Student: Which surface does this minibinder cover on its target, a rhodanese-like domain-containing protein from Acidipropionibacterium?

Target sequence: MLDVREDWERGIVSIPDDRWVPLGRIREGGWSAVADAVADPAGNAPAEVVVYCKAGVRSAEAVRLLSAGAPAGTRLRSLAGGVLAVPGAPRY

Starting binder: QPPSRYELRFRLRGGVMQIIARSPEELIRSLSPELAAVARTALAEVRRHDPNATNEDALAYIADDLAEYGGAEDADLRPIN

A model of the two together, with the target as the first chain:
């Protein structure tokens, strides 16, 4: 799971064991901005990156931005409904 | 050079809402009173946490919040020009 929300949103709620790269960094650097954060323990690109934000709009943009540079073996998906769709999510 | 305008689309009951705006303030002026109130609250929240938030970051957050409010399953914010 890759969170693309702003830093101040991290303190409200976050998915356990996620990684965080704010959307503005992805606009600037594309895949390079996330490569290290999403690497598996061996340092390789993962088979899948699921991107999330509050309700799904920012994460959909992130997936579009990442598509050009992502390795061929890596599938990109946006979490529909965002973090707020996760059971038990606190309110903003 | 960063884009100067953004297109926000929601898929809502009764059709797709499409708004083009350069700034959060322009977006808010284009919304219905109900949605404008949601967007205004969202903008205030962004700026409380980051007074120097760019228009891009503010618009992205507002779009996300409007999608949550309206129950949109397919919402999109894209730069144009």
């Amino acid at each position: 799971m890759l969170d693309v929300r702003e830093d101040w949103e991290r303190g409200i709620v976050s998915i356990p064991d996620d990684r965080w790269v704010p959307l503005g960094r992805i606009r600037e650097g594309g895949w390079s901005a996330v490569a290290d954060a999403v690497a598996d323990p061996a340092g390789n690109a993962p088979a899948e990156v699921v991107v999330y934000c509050k309700a799904g709009v920012r994460s959909a943009e992130a997936v579009r931005l990442l598509s050009a540079g992502a390795p061929a073996g890596t599938r990109l998906r946006s979490l529909a409904g965002g973090v707020l769709a996760v059971p038990g999510a606190p309110r903003y | 050079q960063p884009p100067s305008r953004y297109e926000l689309r929601f898929r809502l009951r009764g059709g797709v809402m499409q708004i083009i705006a350069r700034s959060p303030e322009e977006l808010i002026r284009s919304l219905s009173p109900e949605l404008a109130a949601v967007a205004r609250t969202a903008l205030a929240e962004v700026r409380r946490h980051d007074p120097n938030a760019t228009n891009e970051d503010a618009l992205a957050y507002i779009a996300d919040d409007l999608a949550e409010y309206g129950g949109a399953e397919d919402a999109d914010l894209r730069p144009i020009n």

Tutor: It covers the target's Lys54 to Arg58 stretch, where a loop enters a helix, along with Trp8, Glu9, Arg27, Arg64 and Leu84. All structures and binding effects here are computed by a model, not measured in a laboratory. Mutated residues are always the binder's, and the partners they touch are the target's.

Student: What about Glu56 to Lys with Leu77 to Tyr? Glu56, in helix 3, rests against Arg27, and the backbone of Leu77, in strand 3, hydrogen-bonds to Arg64.

Tutor: Predicted affinity is lower, so the starting design remains the current lead. The mutant has no reliable placement. Lysine may repel Arg27, but the tyrosine could also be responsible.

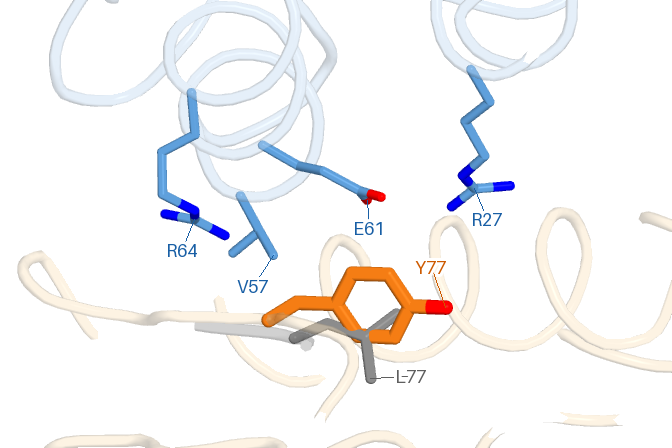
Leu77 to Tyr near the target's Arg27, Glu61 and Arg64, with the old side chain gray, the new one orange and target residues blue. Throughout, dashed lines are the polar contacts of just the one model drawn; a bond that most other predictions lack is treated as absent in the text.

Student: And Asp65 to Tyr with Leu77 to Phe? Asp65, in helix 3, forms a salt bridge with Lys54.

Tutor: Predicted affinity is higher, and this becomes the current lead. Tyr65 lies against Lys54, while Phe77 keeps the backbone bond and adds contact with Glu61. The binder's Glu56 gains a salt bridge with Arg27. Either ring might help by burying more surface.

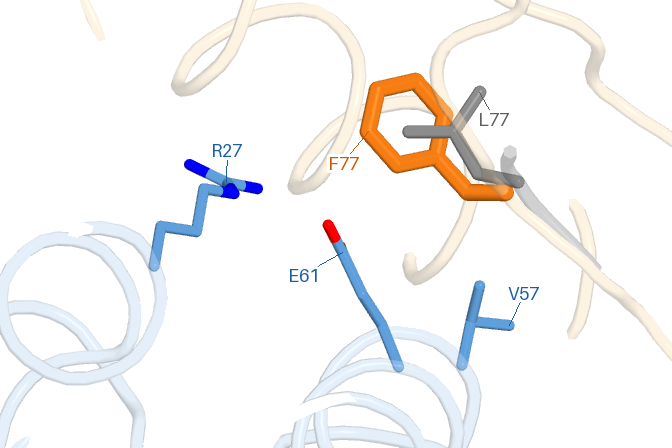
Leu77 to Phe beside the target's Arg27, Val57 and Glu61.

Student: Asp57, in helix 3, pairs with Arg27 but sits near the like-charged Glu6. How about Asp57 to Tyr with Phe77 to Tyr?

Tutor: Predicted affinity is far lower, and the pose is uncertain. Removing the salt bridge may cost more than easing the repulsion gains, or the added hydroxyl at 77 may fit poorly.

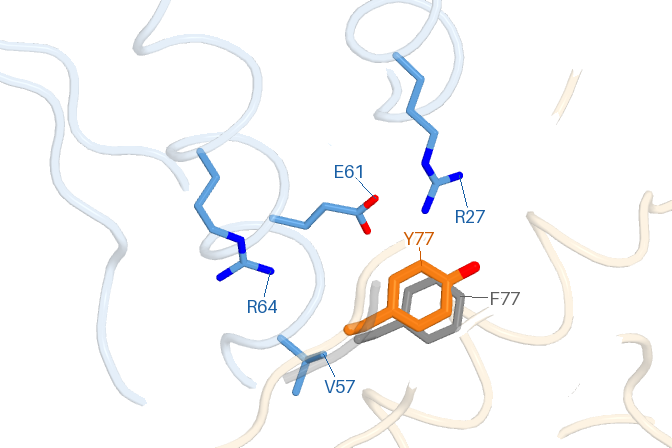
Phe77 to Tyr with the target's Arg27, Val57, Glu61 and Arg64.

Student: What of Ala60 to Lys with Glu68 to Asp, both in helix 3? Ala60 touches Arg58, while Glu68 pairs with Lys54 and touches Leu84.

Tutor: The pair gives much lower predicted affinity and no dependable pose. Lysine could crowd and repel Arg58, and the shorter aspartate might not reach its partners.

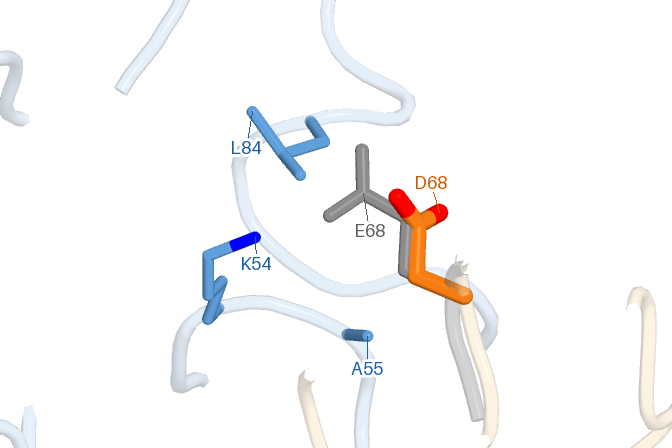
Glu68 to Asp, laid onto the earlier design's pose, near the target's Lys54, Ala55 and Leu84.

Student: Take His49 to Thr, Glu56 to Asp and Pro79 to Ala. His49, in helix 2, meets Trp8, Glu56 pairs with Arg27, and Pro79, in strand 3, grazes Glu61.

Tutor: Predicted affinity comes out lower. Thr49 keeps the Trp8 contact and adds a hydrogen bond, and Ala79 still grazes Glu61. Asp56 touches Arg27 without the salt bridge, and the binder's Tyr61 stops lying against Lys54. Those losses may outweigh the additions.

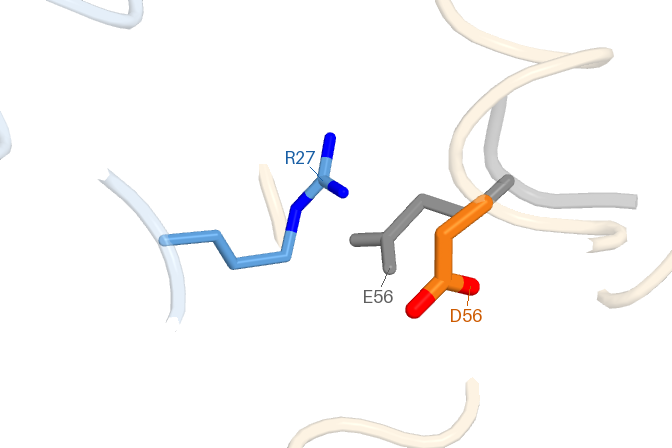
Glu56 to Asp beside the target's Arg27.

Student: Glu45, in helix 2, also leans on Trp8. What about Glu45 to Ile with Glu56 to Lys?

Tutor: Predicted affinity is far lower, without a trustworthy pose. Lysine again puts positive charge by Arg27, though branched isoleucine might also sit badly against Trp8.

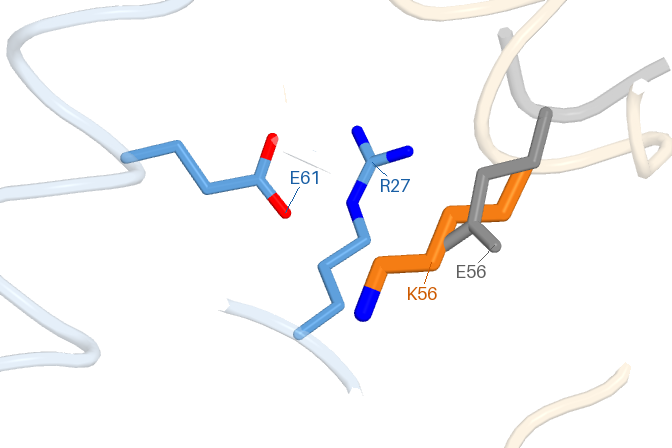
Glu56 to Lys near the target's Arg27 and Glu61.

Student: And Glu45 to Phe, Ala60 to Ile and Tyr65 to Trp, at the contacts with Trp8, Arg58 and Lys54 respectively?

Tutor: Together they leave predicted affinity much lower and the placement unresolved. All three add bulk, so crowding is plausible.

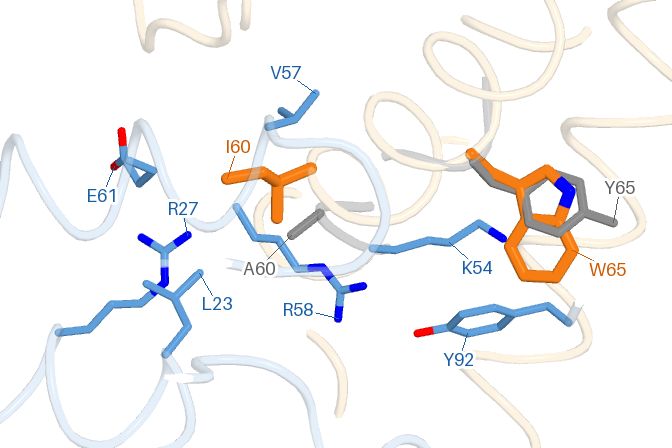
Ala60 to Ile and Tyr65 to Trp among target residues including Arg27, Lys54 and Arg58.

Student: What about Glu56 to Gln, Asp64 to Glu and Tyr65 to Asp? Glu56 pairs with Arg27 near the like-charged Glu61, and Tyr65 touches Lys54. Asp64, in helix 3, pairs with Arg58 and hydrogen-bonds to the backbone of Ala55, Gly56 and Val57.

Tutor: Predicted affinity is far higher, making this the current lead. Glu64 keeps the salt bridge, reaches Cys53 and trades the Val57 backbone bond for one to Arg58. Backbone NH groups at a helix's start suit a carboxylate, and the longer side chain may seat it better. Neutral Gln56 still touches Arg27, without repelling Glu61. Asp65 regains its Lys54 salt bridge as the binder's Glu68 loses its own. Any of the three could contribute.

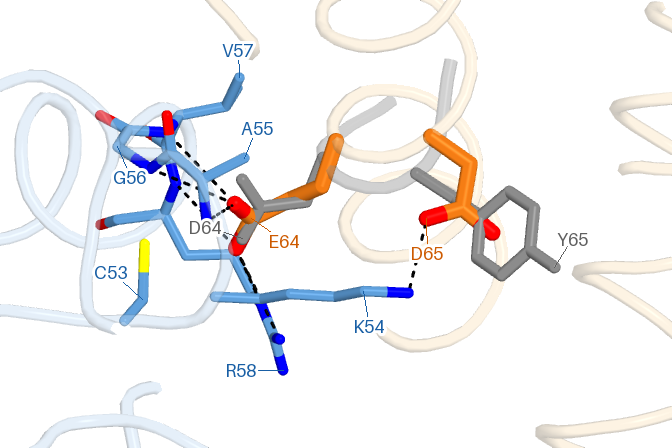
Asp64 to Glu and Tyr65 to Asp along the target's Cys53 to Arg58.

Student: Tyr61, in helix 3, touches Trp8, Glu9 and Lys54, and hydrogen-bonds to that lysine. How does Tyr61 to Phe fare with Glu64 to Asp?

Tutor: Predicted affinity is much lower. Phe61 exchanges Lys54 for Arg58, while Asp64 loses Cys53, Lys54 and the Arg58 backbone bond. Either change could loosen the hold on the loop.

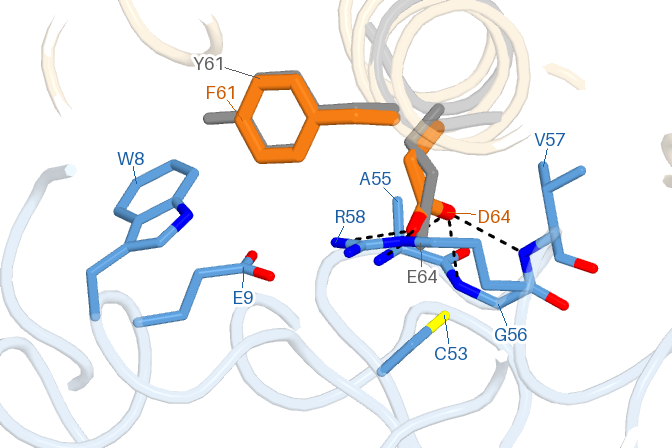
Glu64 to Asp and Tyr61 to Phe near the target's Trp8, Glu9, Cys53 and Arg58.

Student: And Glu34 to Asp, Ala60 to Gly and Glu64 to Asp? Glu34, in helix 2, has no steady partner, while the other two touch Arg58.

Tutor: That combination has far lower predicted affinity. Asp34 has no steady partner either, Gly60 only brushes Arg58, and Asp64 misses Cys53. Glycine may also destabilize the helix.

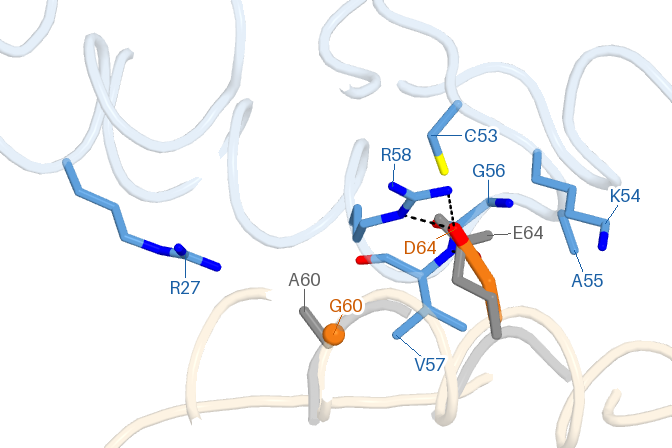
Glu64 to Asp and Ala60 to Gly by the target's Arg27 and Cys53 to Arg58.

Student: Suppose Met17 to Leu, in strand 2 with no lasting target contact, joins Tyr61 to Phe and Glu64 to Asp?

Tutor: Predicted affinity is far lower than the current lead's. Leu17 adds no lasting contact, and Phe61 and Asp64 repeat their earlier pattern, so that pair probably accounts for it.

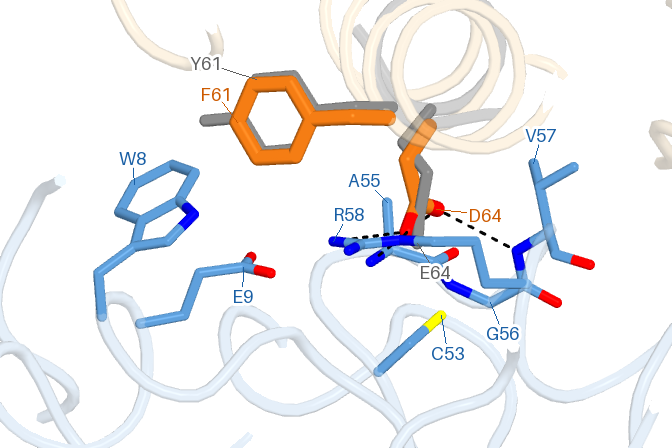
Glu64 to Asp and Tyr61 to Phe with the target's Trp8, Glu9, Cys53 and Arg58.

Student: What about Glu45 to Asp at Trp8, with Ala60 to Leu and Glu64 to Asp at Arg58?

Tutor: The model gives much lower predicted affinity and cannot settle on a pose. Both acids lose reach, and leucine may crowd Arg58.

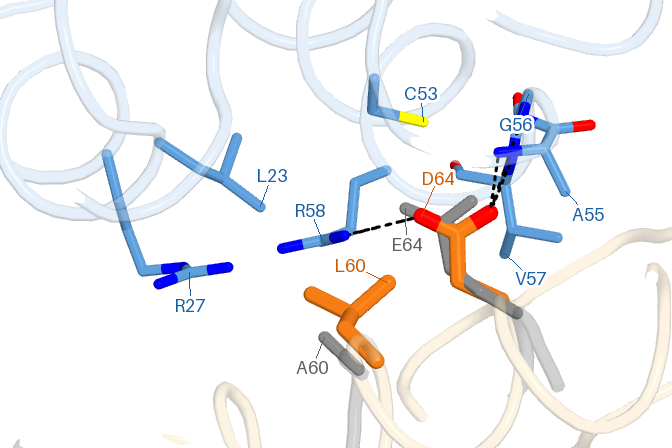
Glu64 to Asp and Ala60 to Leu near the target's Arg27, Cys53 and Arg58.

Student: Leu35, in helix 2, makes no steady target contact. What happens with Leu35 to Glu and Glu64 to Asp?

Tutor: Predicted affinity is far lower. Glu35 gains no steady partner, while Asp64 gives up Cys53, Lys54 and the Arg58 backbone bond. That points to the shortened acid, although Glu35 could disturb the binder's fold.

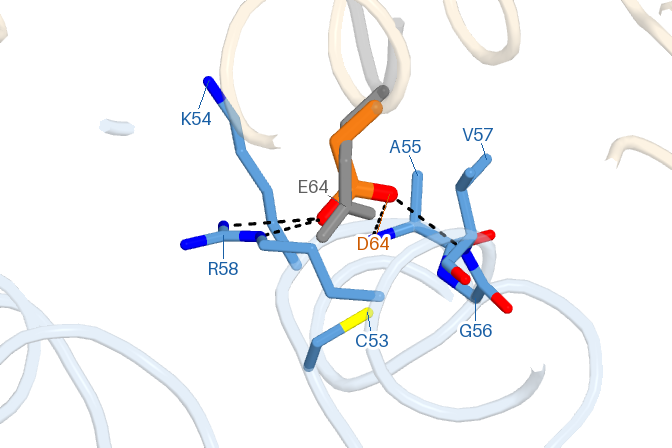
Glu64 to Asp against the target's Cys53 to Arg58.

Student: And Tyr61 to Phe with Glu68 to His? Tyr61 hydrogen-bonds to Lys54, and Glu68 now touches only Leu84.

Tutor: Predicted affinity is higher, so both mutations enter the current lead. Phe61 loses the hydrogen bond but keeps Trp8, Glu9 and Lys54, and adds Arg58 and Tyr92. His68 stays against Leu84, a greasy neighbor that may prefer it to an acid. Neither is isolated, but the earlier Phe61 losses may have come from Asp64.

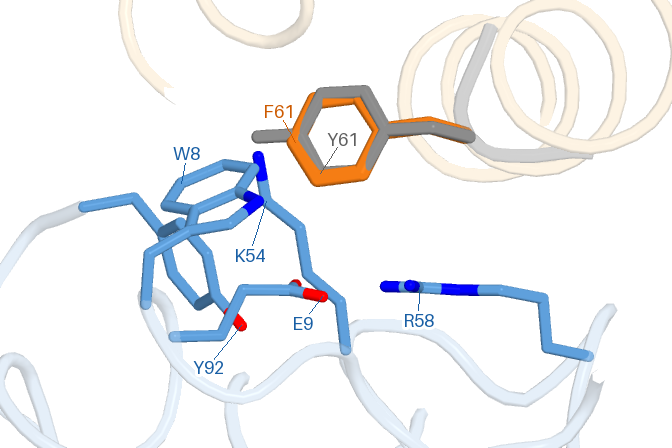
Tyr61 to Phe amid the target's Trp8, Glu9, Lys54, Arg58 and Tyr92.

Student: How about Glu64 to Asp, Ala75 to Phe and Phe77 to Ile? Glu64 grips the loop, Ala75 in strand 3 skims Val57 and Ala60, and Phe77's backbone bonds to Arg64.

Tutor: The result is much lower predicted affinity. Phe75 settles against Val57, but Ile77 loses the backbone bond, Asp64 loses Cys53, and the binder's Phe61 leaves Tyr92. The added contact apparently cannot compensate.

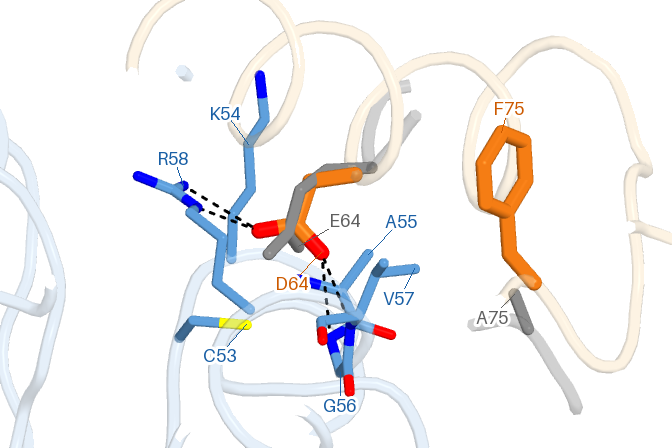
Glu64 to Asp and Ala75 to Phe near the target's Cys53 to Arg58.

Student: Asp76, in strand 3, forms a salt bridge with Arg64. What of Asp76 to Glu with Glu64 to Asp?

Tutor: Predicted affinity is lower. Glu76 touches Arg64 without the salt bridge, and Asp64 again lacks Cys53 and the Arg58 backbone bond. The contacts don't explain why this loss is milder than with other Asp64 mutants.

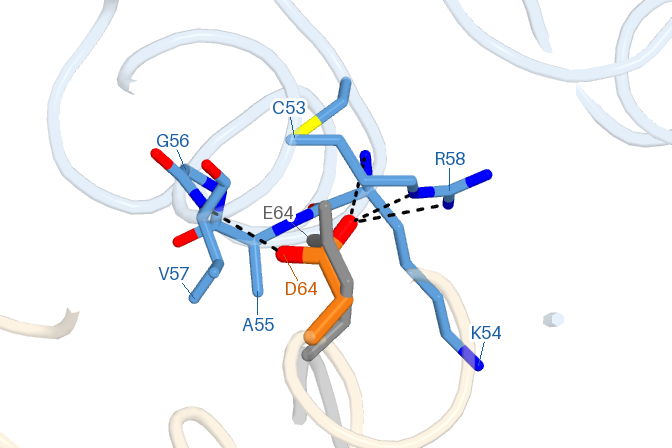
Glu64 to Asp beside the target's Cys53 to Arg58.

Student: And Gln56 to Tyr with Ala75 to Met? Gln56 touches Arg27, and Ala75 lies lightly by Val57 and Ala60.

Tutor: Predicted affinity ends up far lower. Tyr56 adds Leu23 and Gly24, and Met75 presses on Val57. However, the binder's Asp57 loses its Arg27 salt bridge, and its Glu64 loses the Arg58 backbone bond. The extra bulk may shift the binder.

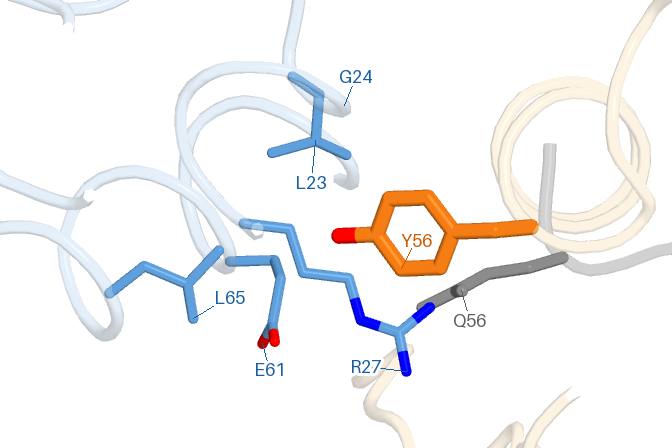
Gln56 to Tyr near the target's Leu23, Gly24 and Arg27.

Student: What about Glu45 to Arg with Phe77 to Tyr? Glu45 meets Trp8, and Phe77's backbone bonds to Arg64.

Tutor: Predicted affinity is much lower, and the placement is unreliable. Every mutant with Tyr77 or a replaced Glu45 shares that uncertainty, so either could be the cause.

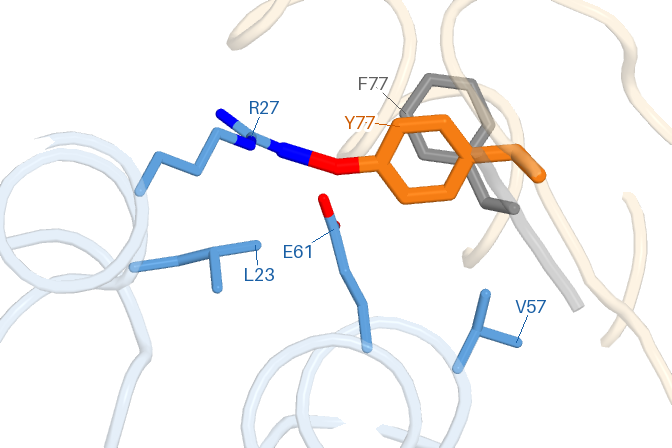
Phe77 to Tyr near the target's Leu23, Arg27, Val57 and Glu61.

Student: Which design is best overall?

Tutor: The current lead, with far higher predicted affinity than the start and a confidently modelled interface. It carries Glu56 to Gln, Tyr61 to Phe, Asp64 to Glu, Glu68 to His and Leu77 to Phe.

Final binder: QPPSRYELRFRLRGGVMQIIARSPEELIRSLSPELAAVARTALAEVRRHDPNATNQDALAFIAEDLAHYGGAEDADFRPIN

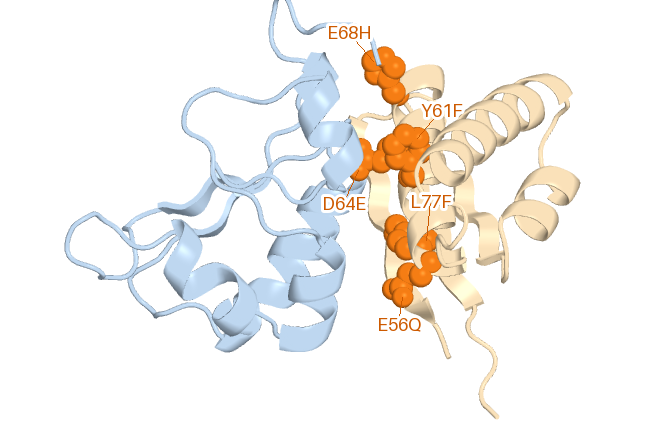
The final complex, with the target pale blue, the binder pale orange and side chains that differ from the start as orange spheres.

Student: So what does this target want from a binder?

Tutor: The predictions most clearly favor glutamate at binder position 64, long enough to reach Cys53 while engaging Arg58 and the nearby backbone. Around it they favor an aromatic ring at 61 against Trp8 and Glu9, a small alanine at 60, and aspartates at 57, 65 and 76 for Arg27, Lys54 and Arg64. The binder's Glu45 and His49 cover Trp8, Gln56 meets Arg27, His68 meets Leu84, and Phe77 offers its backbone to Arg64.

They disfavor aspartate at 64, lysine or tyrosine at 56, bulk at 60 or 75, tyrosine at 77 and replacing Glu45. Since mutations always come in combination, each preference is an inference, but extra contact generally fails to help when the salt bridges and backbone bonds are disturbed.